The target is a thioesterase domain-containing protein from Bacillaceae.

Target sequence: MMDSGDVIREFQKLAESADATELSILSGLISGLKARREQRKYSYISSLLQLNKNICTDGTRLTMTMPNTPLVHNELNITHGGMIATLIDTAMGTLASSTVPKGHATVTTDIQVRYVKPAIGDSLTCTCELIHTGSKTIIIVGKVHRDDGELCAVSTGNFFILKMQDARK

Starting minibinder: GPLDEEERELFEEMKESMKEHFEEILELMKKNPDYGKEEVEEFEEEMESAMEKFDEWIDENAEEDGR

Structure prediction before any mutation:
Amino acid sequence: MMDSGDVIREFQKLAESADATELSILSGLISGLKARREQRKYSYISSLLQLNKNICTDGTRLTMTMPNTPLVHNELNITHGGMIATLIDTAMGTLASSTVPKGHATVTTDIQVRYVKPAIGDSLTCTCELIHTGSKTIIIVGKVHRDDGELCAVSTGNFFILKMQDARK
Amino acid sequence: GPLDEEERELFEEMKESMKEHFEEILELMKKNPDYGKEEVEEFEEEMESAMEKFDEWIDENAEEDGR
Repeated sequence: MMDSGDVIREFQKLAESADATELSILSGLISGLKARREQRKYSYISSLLQLNKNICTDGTRLTMTMPNTPLVHNELNITHGGMIATLIDTAMGTLASSTVPKGHATVTTDIQVRYVKPAIGDSLTCTCELIHTGSKTIIIVGKVHRDDGELCAVSTGNFFILKMQDARK
Repeated sequence: GPLDEEERELFEEMKESMKEHFEEILELMKKNPDYGKEEVEEFEEEMESAMEKFDEWIDENAEEDGR
């Protein structure tokens, strides 16, 4: 395990020999960690992927945008399917959590993703929408668009609502 | 934009898969003594309502032919 001195030395070595792609990734990771220090409620994944959320005024829809940087690419320089799923899960989880009263939490029980077009471009935006908000469950549907407007993935999510007192397990 | 026929079919398939998942959860709830009859009945009613709302959402977002 490296201490801070070791991290500094290894980071310097990496940065000094890095190409433009590696430098952009390193810069993004640094920016993400700095941003999280200012916004402690965000997860590390959200901050490191630089996810940017916009909430619809009526509270039933949420959009979340992920930059399509080399960090999230697969071998074909297309957004990795797992990173698209992470965007969706984060967006839907955020929307689901916003619907429950104090003293309650949500847990994901199922997420389905169908990939319909290659996820190319500069960014991907997940728009998710509440279908059902009950006493036990929340259902959300999602669409992921490229920045050129093309739909590249569709999704559903199911969440259970739990009272914190019932979480004695 | 609106869902084309293939995209609509994907949502229909995901809805049916979700319905099957709810039915499995319902069966587990019936076997679990921590859930009473009323809780099981409430979940069953929510399941039906949720599937209805999902159908409505799909229909509202479907692409209209002949426009």

All structures and binding outcomes here are computed predictions, and none has been measured in an experiment.

The first variant gives the binder aspartate in place of Glu7 and leucine in place of Ile25 on helix 1, plus aspartate in place of Met51 on helix 2. The result is a predicted loss. Asp7 still rests against the target's Leu151, but position 25 lets go of the target's Phe160, and position 51 no longer grazes its Ile139. Those missing hydrophobic contacts may be the cost. The starting design remains the reference, the best design so far and the one on which each variant is built.

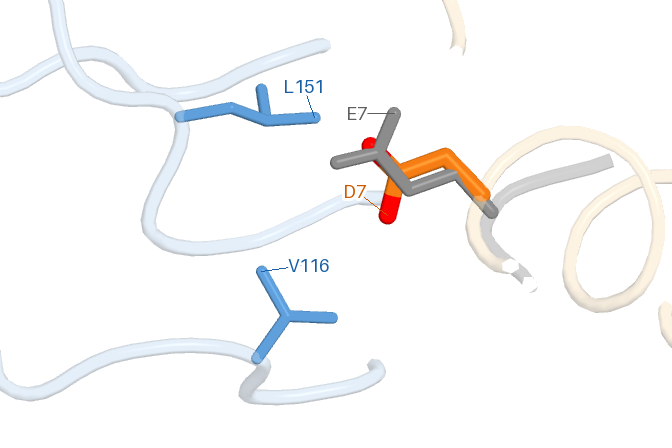
Aspartate (orange) in place of the binder's Glu7 (gray), with the target's Val116 and Leu151 in blue. Dashes in these pictures mark polar contacts in a single prediction; a bond that most other predictions lack is treated as absent in the text.

Next, helix 2 takes leucine in place of Trp57 and tyrosine in place of Asn61. This variant is far inferior by the score. Trp57 had covered the target's Ile131 and Val141 while hydrogen bonding to its Glu129, a bond leucine cannot make. Asn61 had no lasting partner, so tryptophan is the likelier thing missed, but the variant cannot be placed reliably enough to read its contacts.

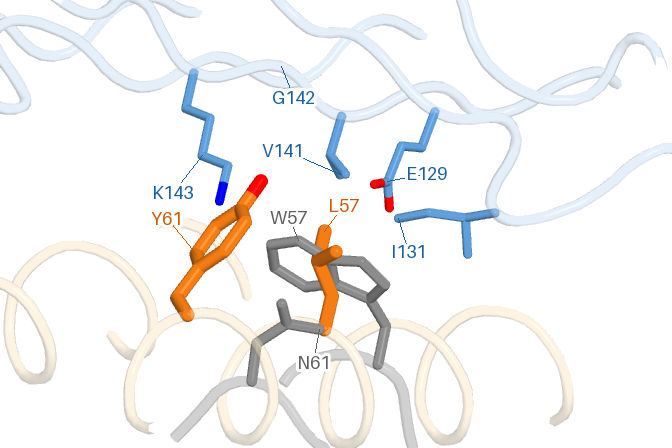
Leucine in place of Trp57 and tyrosine in place of Asn61, with the target's Glu129, Ile131 and Val141.

Asparagine in place of Phe11, histidine in place of Ser17 and phenylalanine in place of Trp57 together bring a large predicted loss. Again the binder's position is uncertain. In the reference, Ser17 only brushes the target, whereas Phe11 lies on the target's Val141, Val154 and Thr156. That largely nonpolar patch probably suits asparagine poorly, and phenylalanine at 57 lacks tryptophan's hydrogen bond donor.

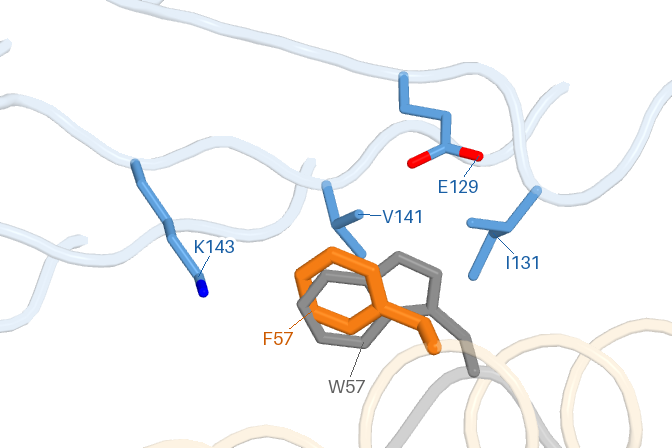
Phenylalanine in place of Trp57, with the target's Glu129, Ile131 and Val141.

With leucine in place of Met18, phenylalanine in place of His21 and aspartate in place of Glu46, the binder is superior by the score. Leu18 keeps the target's Ile139 and adds Asn158, while Phe21 keeps the target's Asp110 and adds Thr109. The shorter Asp46 still hydrogen bonds to the target's His132, Thr137 and backbone from Ser135 to Thr137. Broader packing with a preserved polar anchor may explain the gain, though no substitution can be credited alone. All three carry forward into the new reference.

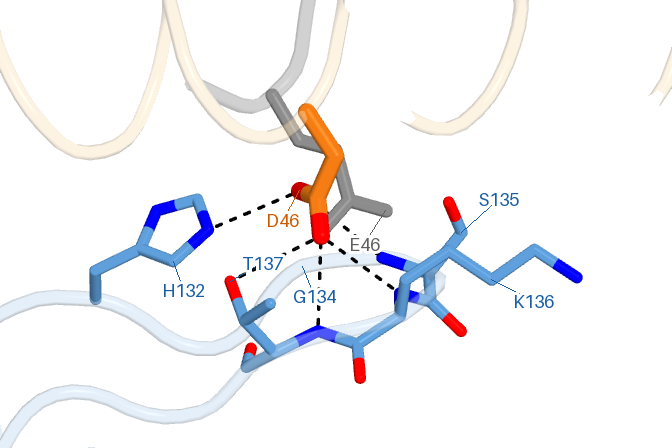
Aspartate in place of Glu46, with the target's His132 and Gly134 through Thr137.

Helix 1 then receives threonine in place of Leu10, leucine in place of Ser17 and isoleucine in place of Phe22. The predicted loss is large. Thr10 keeps the target's Arg114 but loses Val154, and Leu17 makes only glancing contact. Where Phe22 sat against the target's Thr137, Ile139 and Asn158, isoleucine just skims the latter two. The smaller side chains at 10 and 22 seem to lack the reach.

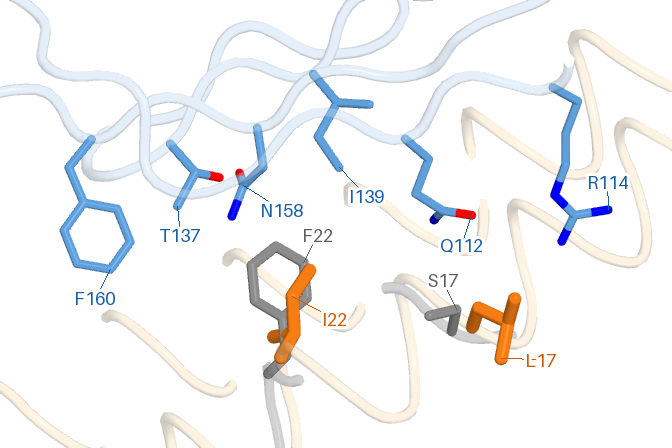
Isoleucine in place of Phe22 and leucine in place of Ser17, with the target's Gln112, Arg114, Ile139 and Asn158.

A variant with methionine in place of Phe11, glutamine in place of Met14 and aspartate in place of Glu42 is far inferior by the score. Met11 loses the target's Lys143 and Thr156, and Asp42 gives up a salt bridge to its Lys136 and a hydrogen bond to its Ser135. Gln14 does add hydrogen bonds to the target's Val154 and Thr156. Burying an amide means stripping away its water, however, so such bonds may bring little net benefit.

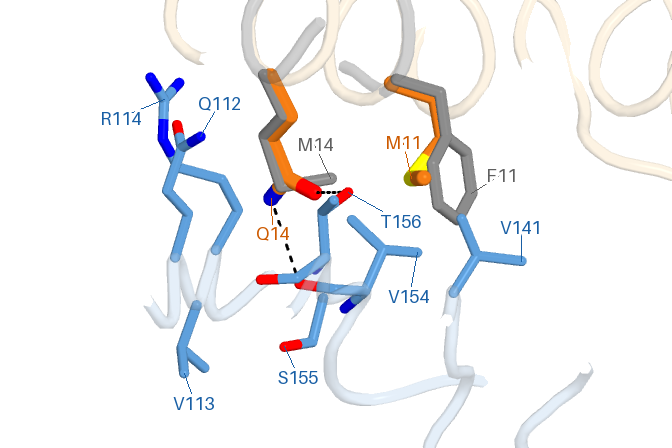
Glutamine in place of Met14 and methionine in place of Phe11, with the target's Gln112, Val141, Val154 and Thr156.

Combining threonine in place of Leu10, leucine in place of Phe22 and tyrosine in place of Lys53 produces a large predicted loss. Tyr53 settles against the target's Ile131 and His132, but Thr10 again misses its Val154, and Leu22 hardly reaches its Asn158. The binder's Asp46 also loses hydrogen bonds to the target's His132 and Thr137. Closer packing at 53 apparently cannot offset all this.

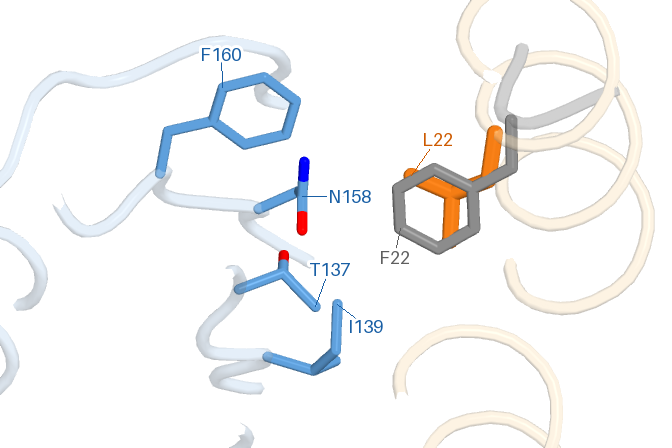
Leucine in place of Phe22, with the target's Thr137, Ile139 and Asn158.

The next substitutions are lysine in place of Leu10, proline in place of Glu42 and alanine in place of Met51. By the score, the variant is inferior. Lys10 retains leucine's partners and adds the target's Val116, though it puts a positive charge near the target's Arg114. Pro42 forfeits the salt bridge to the target's Lys136 and may strain helix 2, while Ala51 falls short of the surface. Any of these could contribute.

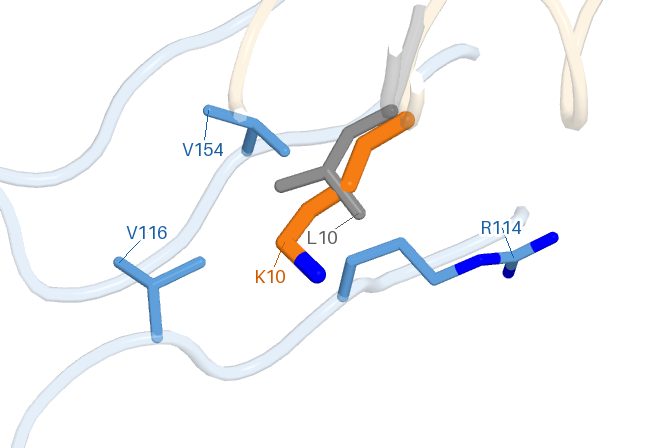
Lysine in place of Leu10, with the target's Arg114, Val116 and Val154.

Leucine in place of Met14, glycine in place of Ala50 and leucine in place of Lys53 leave the score essentially unchanged. Leu14 covers the same target residues as methionine, including Val154 and Thr156, although the backbone hydrogen bond to the target's Gln112 disappears. Gly50 eases away from the target's His132 as Leu53 leans onto it. Position 14 appears to tolerate another hydrophobe of similar size, but the reference stays as it is.

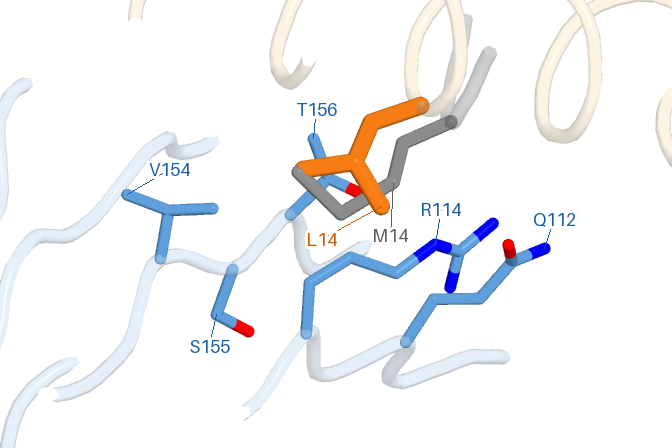
Leucine in place of Met14, with the target's Gln112, Arg114 and Val154 through Thr156.

With aspartate in place of Ser17 and tyrosine in place of Phe21, the binder comes out about level with the reference. Asp17 forms a salt bridge with the target's Arg114, and Tyr21 hydrogen bonds to the backbone of its Thr109. Meanwhile, the binder's Asp46 loses bonds to the target's Ser135 and Thr137. The changes may cancel, and neither substitution is kept.

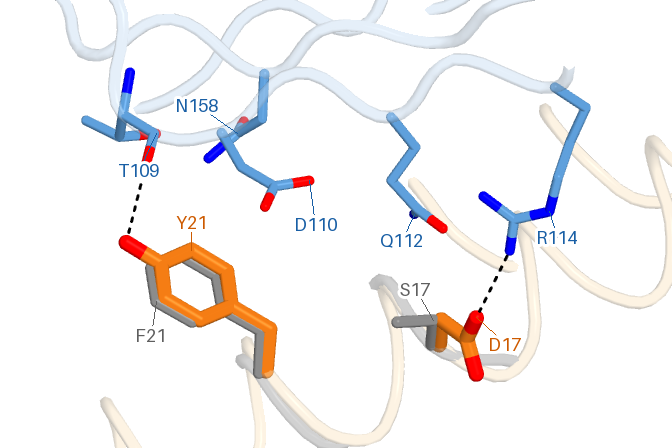
Tyrosine in place of Phe21 and aspartate in place of Ser17, with the target's Thr109, Asp110 and Arg114.

Pairing tryptophan in place of Phe22 with aspartate in place of Glu42 gives a predicted loss. The larger ring trades the target's Ile139 for Phe160 while keeping Thr137 and Asn158. Asp42, a carbon shorter than glutamate, no longer makes the salt bridge with the target's Lys136. Keeping the charge may not be enough without the length, though the ring could also be responsible.

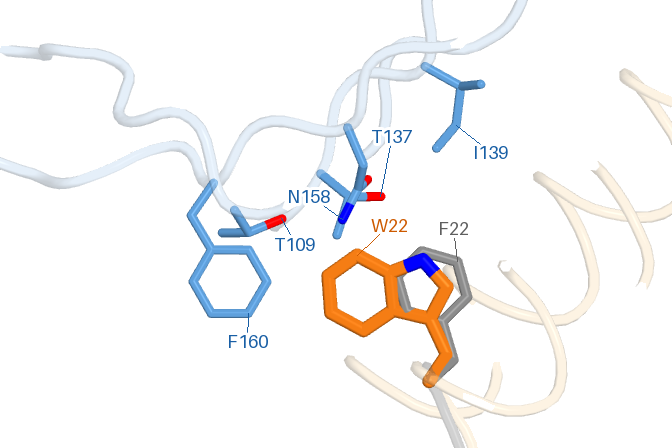
Tryptophan in place of Phe22, with the target's Thr137, Ile139, Asn158 and Phe160.

Another variant carries glutamate in place of Leu10, isoleucine in place of Phe11 and aspartate in place of Glu42, and it is far inferior by the score. Glu10 gains a salt bridge to the target's Arg114 but leaves Val154. Ile11 touches only that valine, abandoning the target's Val141, Lys143 and Thr156, and Asp42 again misses its Lys136. A new charge pair seems a poor exchange for so much packing.

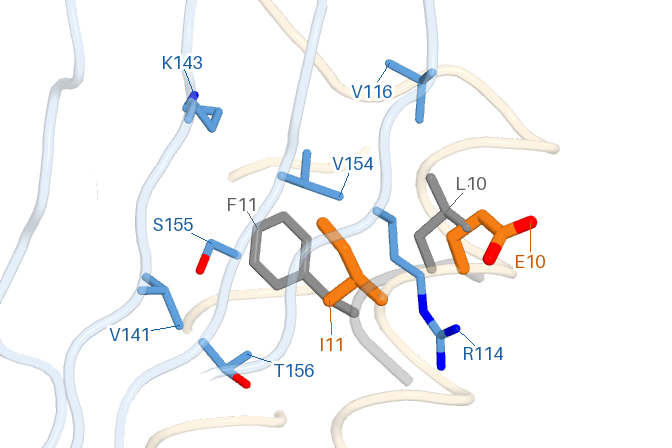
Isoleucine in place of Phe11 and glutamate in place of Leu10, with the target's Arg114, Val141 and Val154.

Phenylalanine in place of Leu10 and leucine in place of Asp46 lead to a large predicted loss. No dependable arrangement of the complex emerges, so only the old contacts offer clues. Asp46 had hydrogen bonded to the target's backbone from Ser135 to Thr137, which a leucine side chain cannot do. That is a plausible cause, although the bulkier residue at 10 may share the blame.

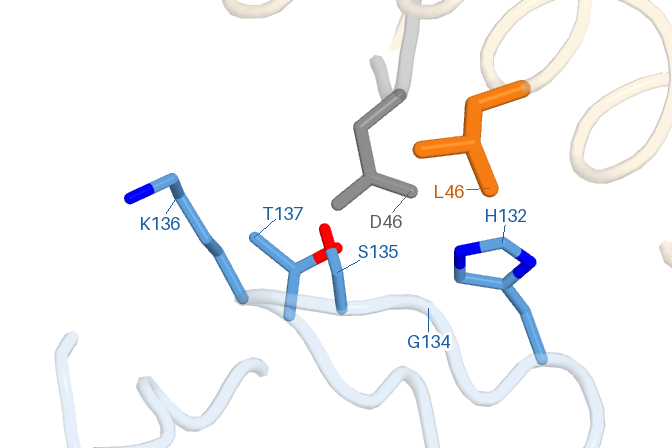
Leucine in place of Asp46, with the target's His132 and Gly134 through Thr137.

On helix 2, glutamate in place of Ser49 and leucine in place of Phe54 yield a predicted gain. Glu49 lies against the target's His132, which serine only brushed. Leu54 actually makes less contact, merely grazing the target's Ile131 and Val141, while the binder's Met29 and Met47 now meet the target's Phe160. Perhaps the smaller side chain lets the helices settle differently, but the contacts do not decide the matter. This variant becomes the reference.

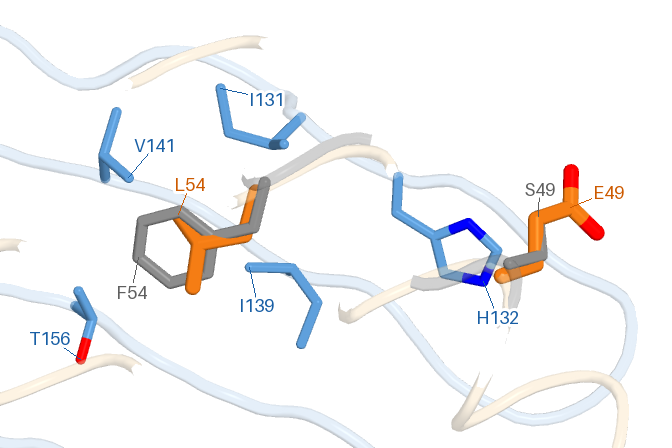
Leucine in place of Phe54 and glutamate in place of Ser49, with the target's Ile131, His132 and Val141.

Next come glutamate in place of Met14, tyrosine in place of Phe43 and arginine in place of Glu49. The outcome is a large predicted loss. Positions 43 and 49 keep their partners. Glu14 gains a salt bridge to the target's Arg114 and hydrogen bonds to Thr156, but loses Val154 and Ser155. As with glutamine earlier, the suggestion is that this site prefers nonpolar coverage to extra polar bonds.

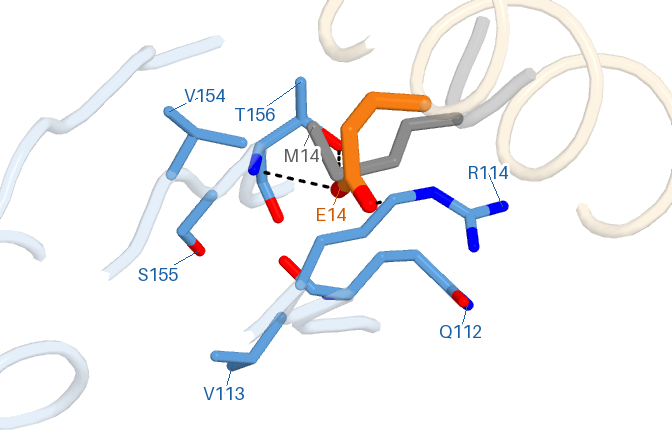
Glutamate in place of Met14, with the target's Gln112, Arg114, Val154 and Thr156.

Threonine in place of both Phe21 and Phe22, along with isoleucine in place of Tyr35, makes the binder inferior by the score. Thr21 loses the target's Thr109 and scarcely meets Asp110, while Thr22 loses the target's Asn158. Position 35, in the binder's loop, has no stable contact before or after. Removing the aromatic rings is therefore the likelier cause.

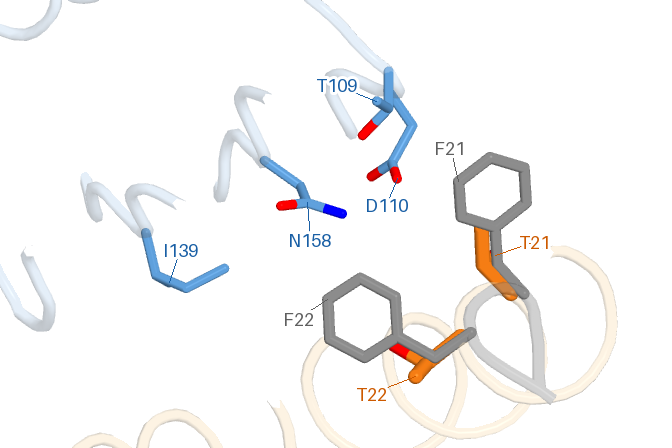
Threonine in place of Phe21 and Phe22, with the target's Thr109, Asp110, Ile139 and Asn158.

A variant with arginine in place of Pro2, glycine in place of Ala50 and leucine in place of Met51 is superior by the score. Near the binder's N terminus, Arg2 takes over Gly1's backbone hydrogen bond to the target's Lys143, and Glu7 gains a salt bridge to that lysine. Gly50 makes lighter contact with the target's His132 and Ile139, while Leu51 grazes that isoleucine and Phe22 regains it. The benefit may come from a small overall adjustment in fit. All three substitutions join the reference.

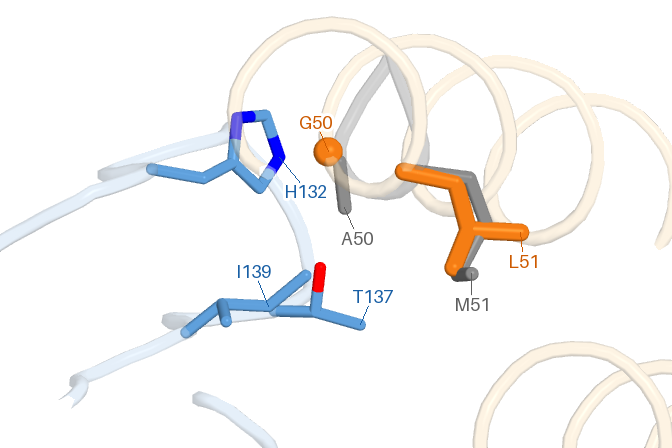
Glycine in place of Ala50 and leucine in place of Met51, with the target's His132, Thr137 and Ile139.

Helix 2 now takes leucine in place of Asp46, isoleucine in place of Glu49 and tyrosine in place of Leu51. A large predicted loss follows, and the binder's placement is too uncertain to assign contacts. Both variants with Leu46 behave this way, which points to aspartate's hydrogen bonds with the target loop as important, although neither tests that substitution alone.

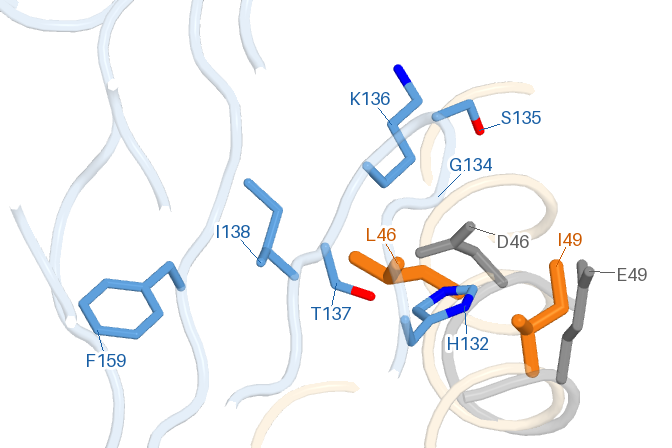
Leucine in place of Asp46 and isoleucine in place of Glu49, overlaid on the reference's pose, with the target's His132 and Gly134 through Thr137.

With tryptophan in place of Leu10, threonine in place of Met14 and methionine in place of Leu51, the binder is far inferior by the score. Trp10 spreads across the target's Gln112 through Arg114, Val154 and Ser155. Thr14 keeps only the target's Gln112 and Thr156, and position 51 changes little. A big ring one turn away seems unable to stand in for methionine at 14.

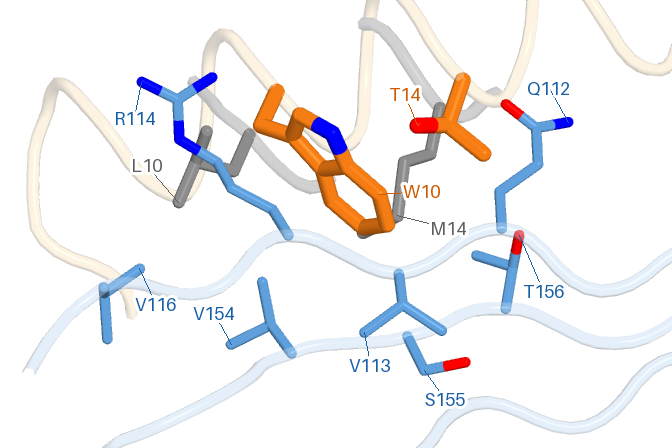
Tryptophan in place of Leu10 and threonine in place of Met14, with the target's Gln112, Arg114 and Val154 through Thr156.

The best design overall is the reference carrying Arg2, Leu18, Phe21, Asp46, Glu49, Gly50, Leu51 and Leu54, a large predicted gain over the start with a confidently modelled interface.

Final sequence: GRLDEEERELFEEMKESLKEFFEEILELMKKNPDYGKEEVEEFEEDMEEGLEKLDEWIDENAEEDGR

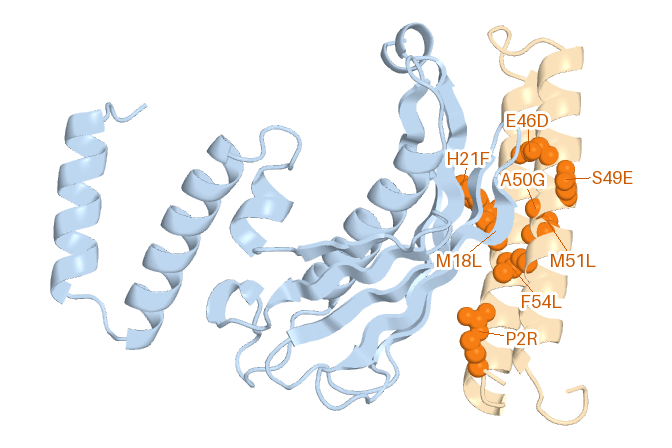
The whole final complex, with the target in pale blue, the binder in pale orange and side chains that differ from the start as orange spheres.

For this target, the predictions favor two helices that lay hydrophobic side chains across its strands and anchor an acid at the neighboring loop. Because substitutions always come in groups, each position's preference is an inference.

On binder helix 1, they favor Leu10, an aromatic Phe11, and methionine or perhaps leucine at 14, together covering the target's surface around Val141, Val154 and Thr156. Farther along, Leu18 and aromatic rings at 21 and 22 suit the target's Thr109, Asp110, Ile139 and Asn158.

On binder helix 2, they favor an acid at 46, aspartate in the best design, to hydrogen bond with the target's His132, Thr137 and loop backbone. Trp57 supplies both packing against the target's Ile131 and Val141 and a donor for its Glu129. The binder's Glu7 and Glu42 pair with the target's Lys143 and Lys136, respectively, and its Met29, Phe43 and Met47 gather on the target's Phe160. Binder positions 50 and 54 can accept smaller side chains.

The predictions disfavor smaller or nonaromatic residues at binder positions 11 and 22, polar ones at 14, a shortened acid at 42, leucine at 46 and the removal of Trp57. New salt bridges and hydrogen bonds look attractive, but here they repeatedly fail to rescue variants that give up the central packing of helix 1.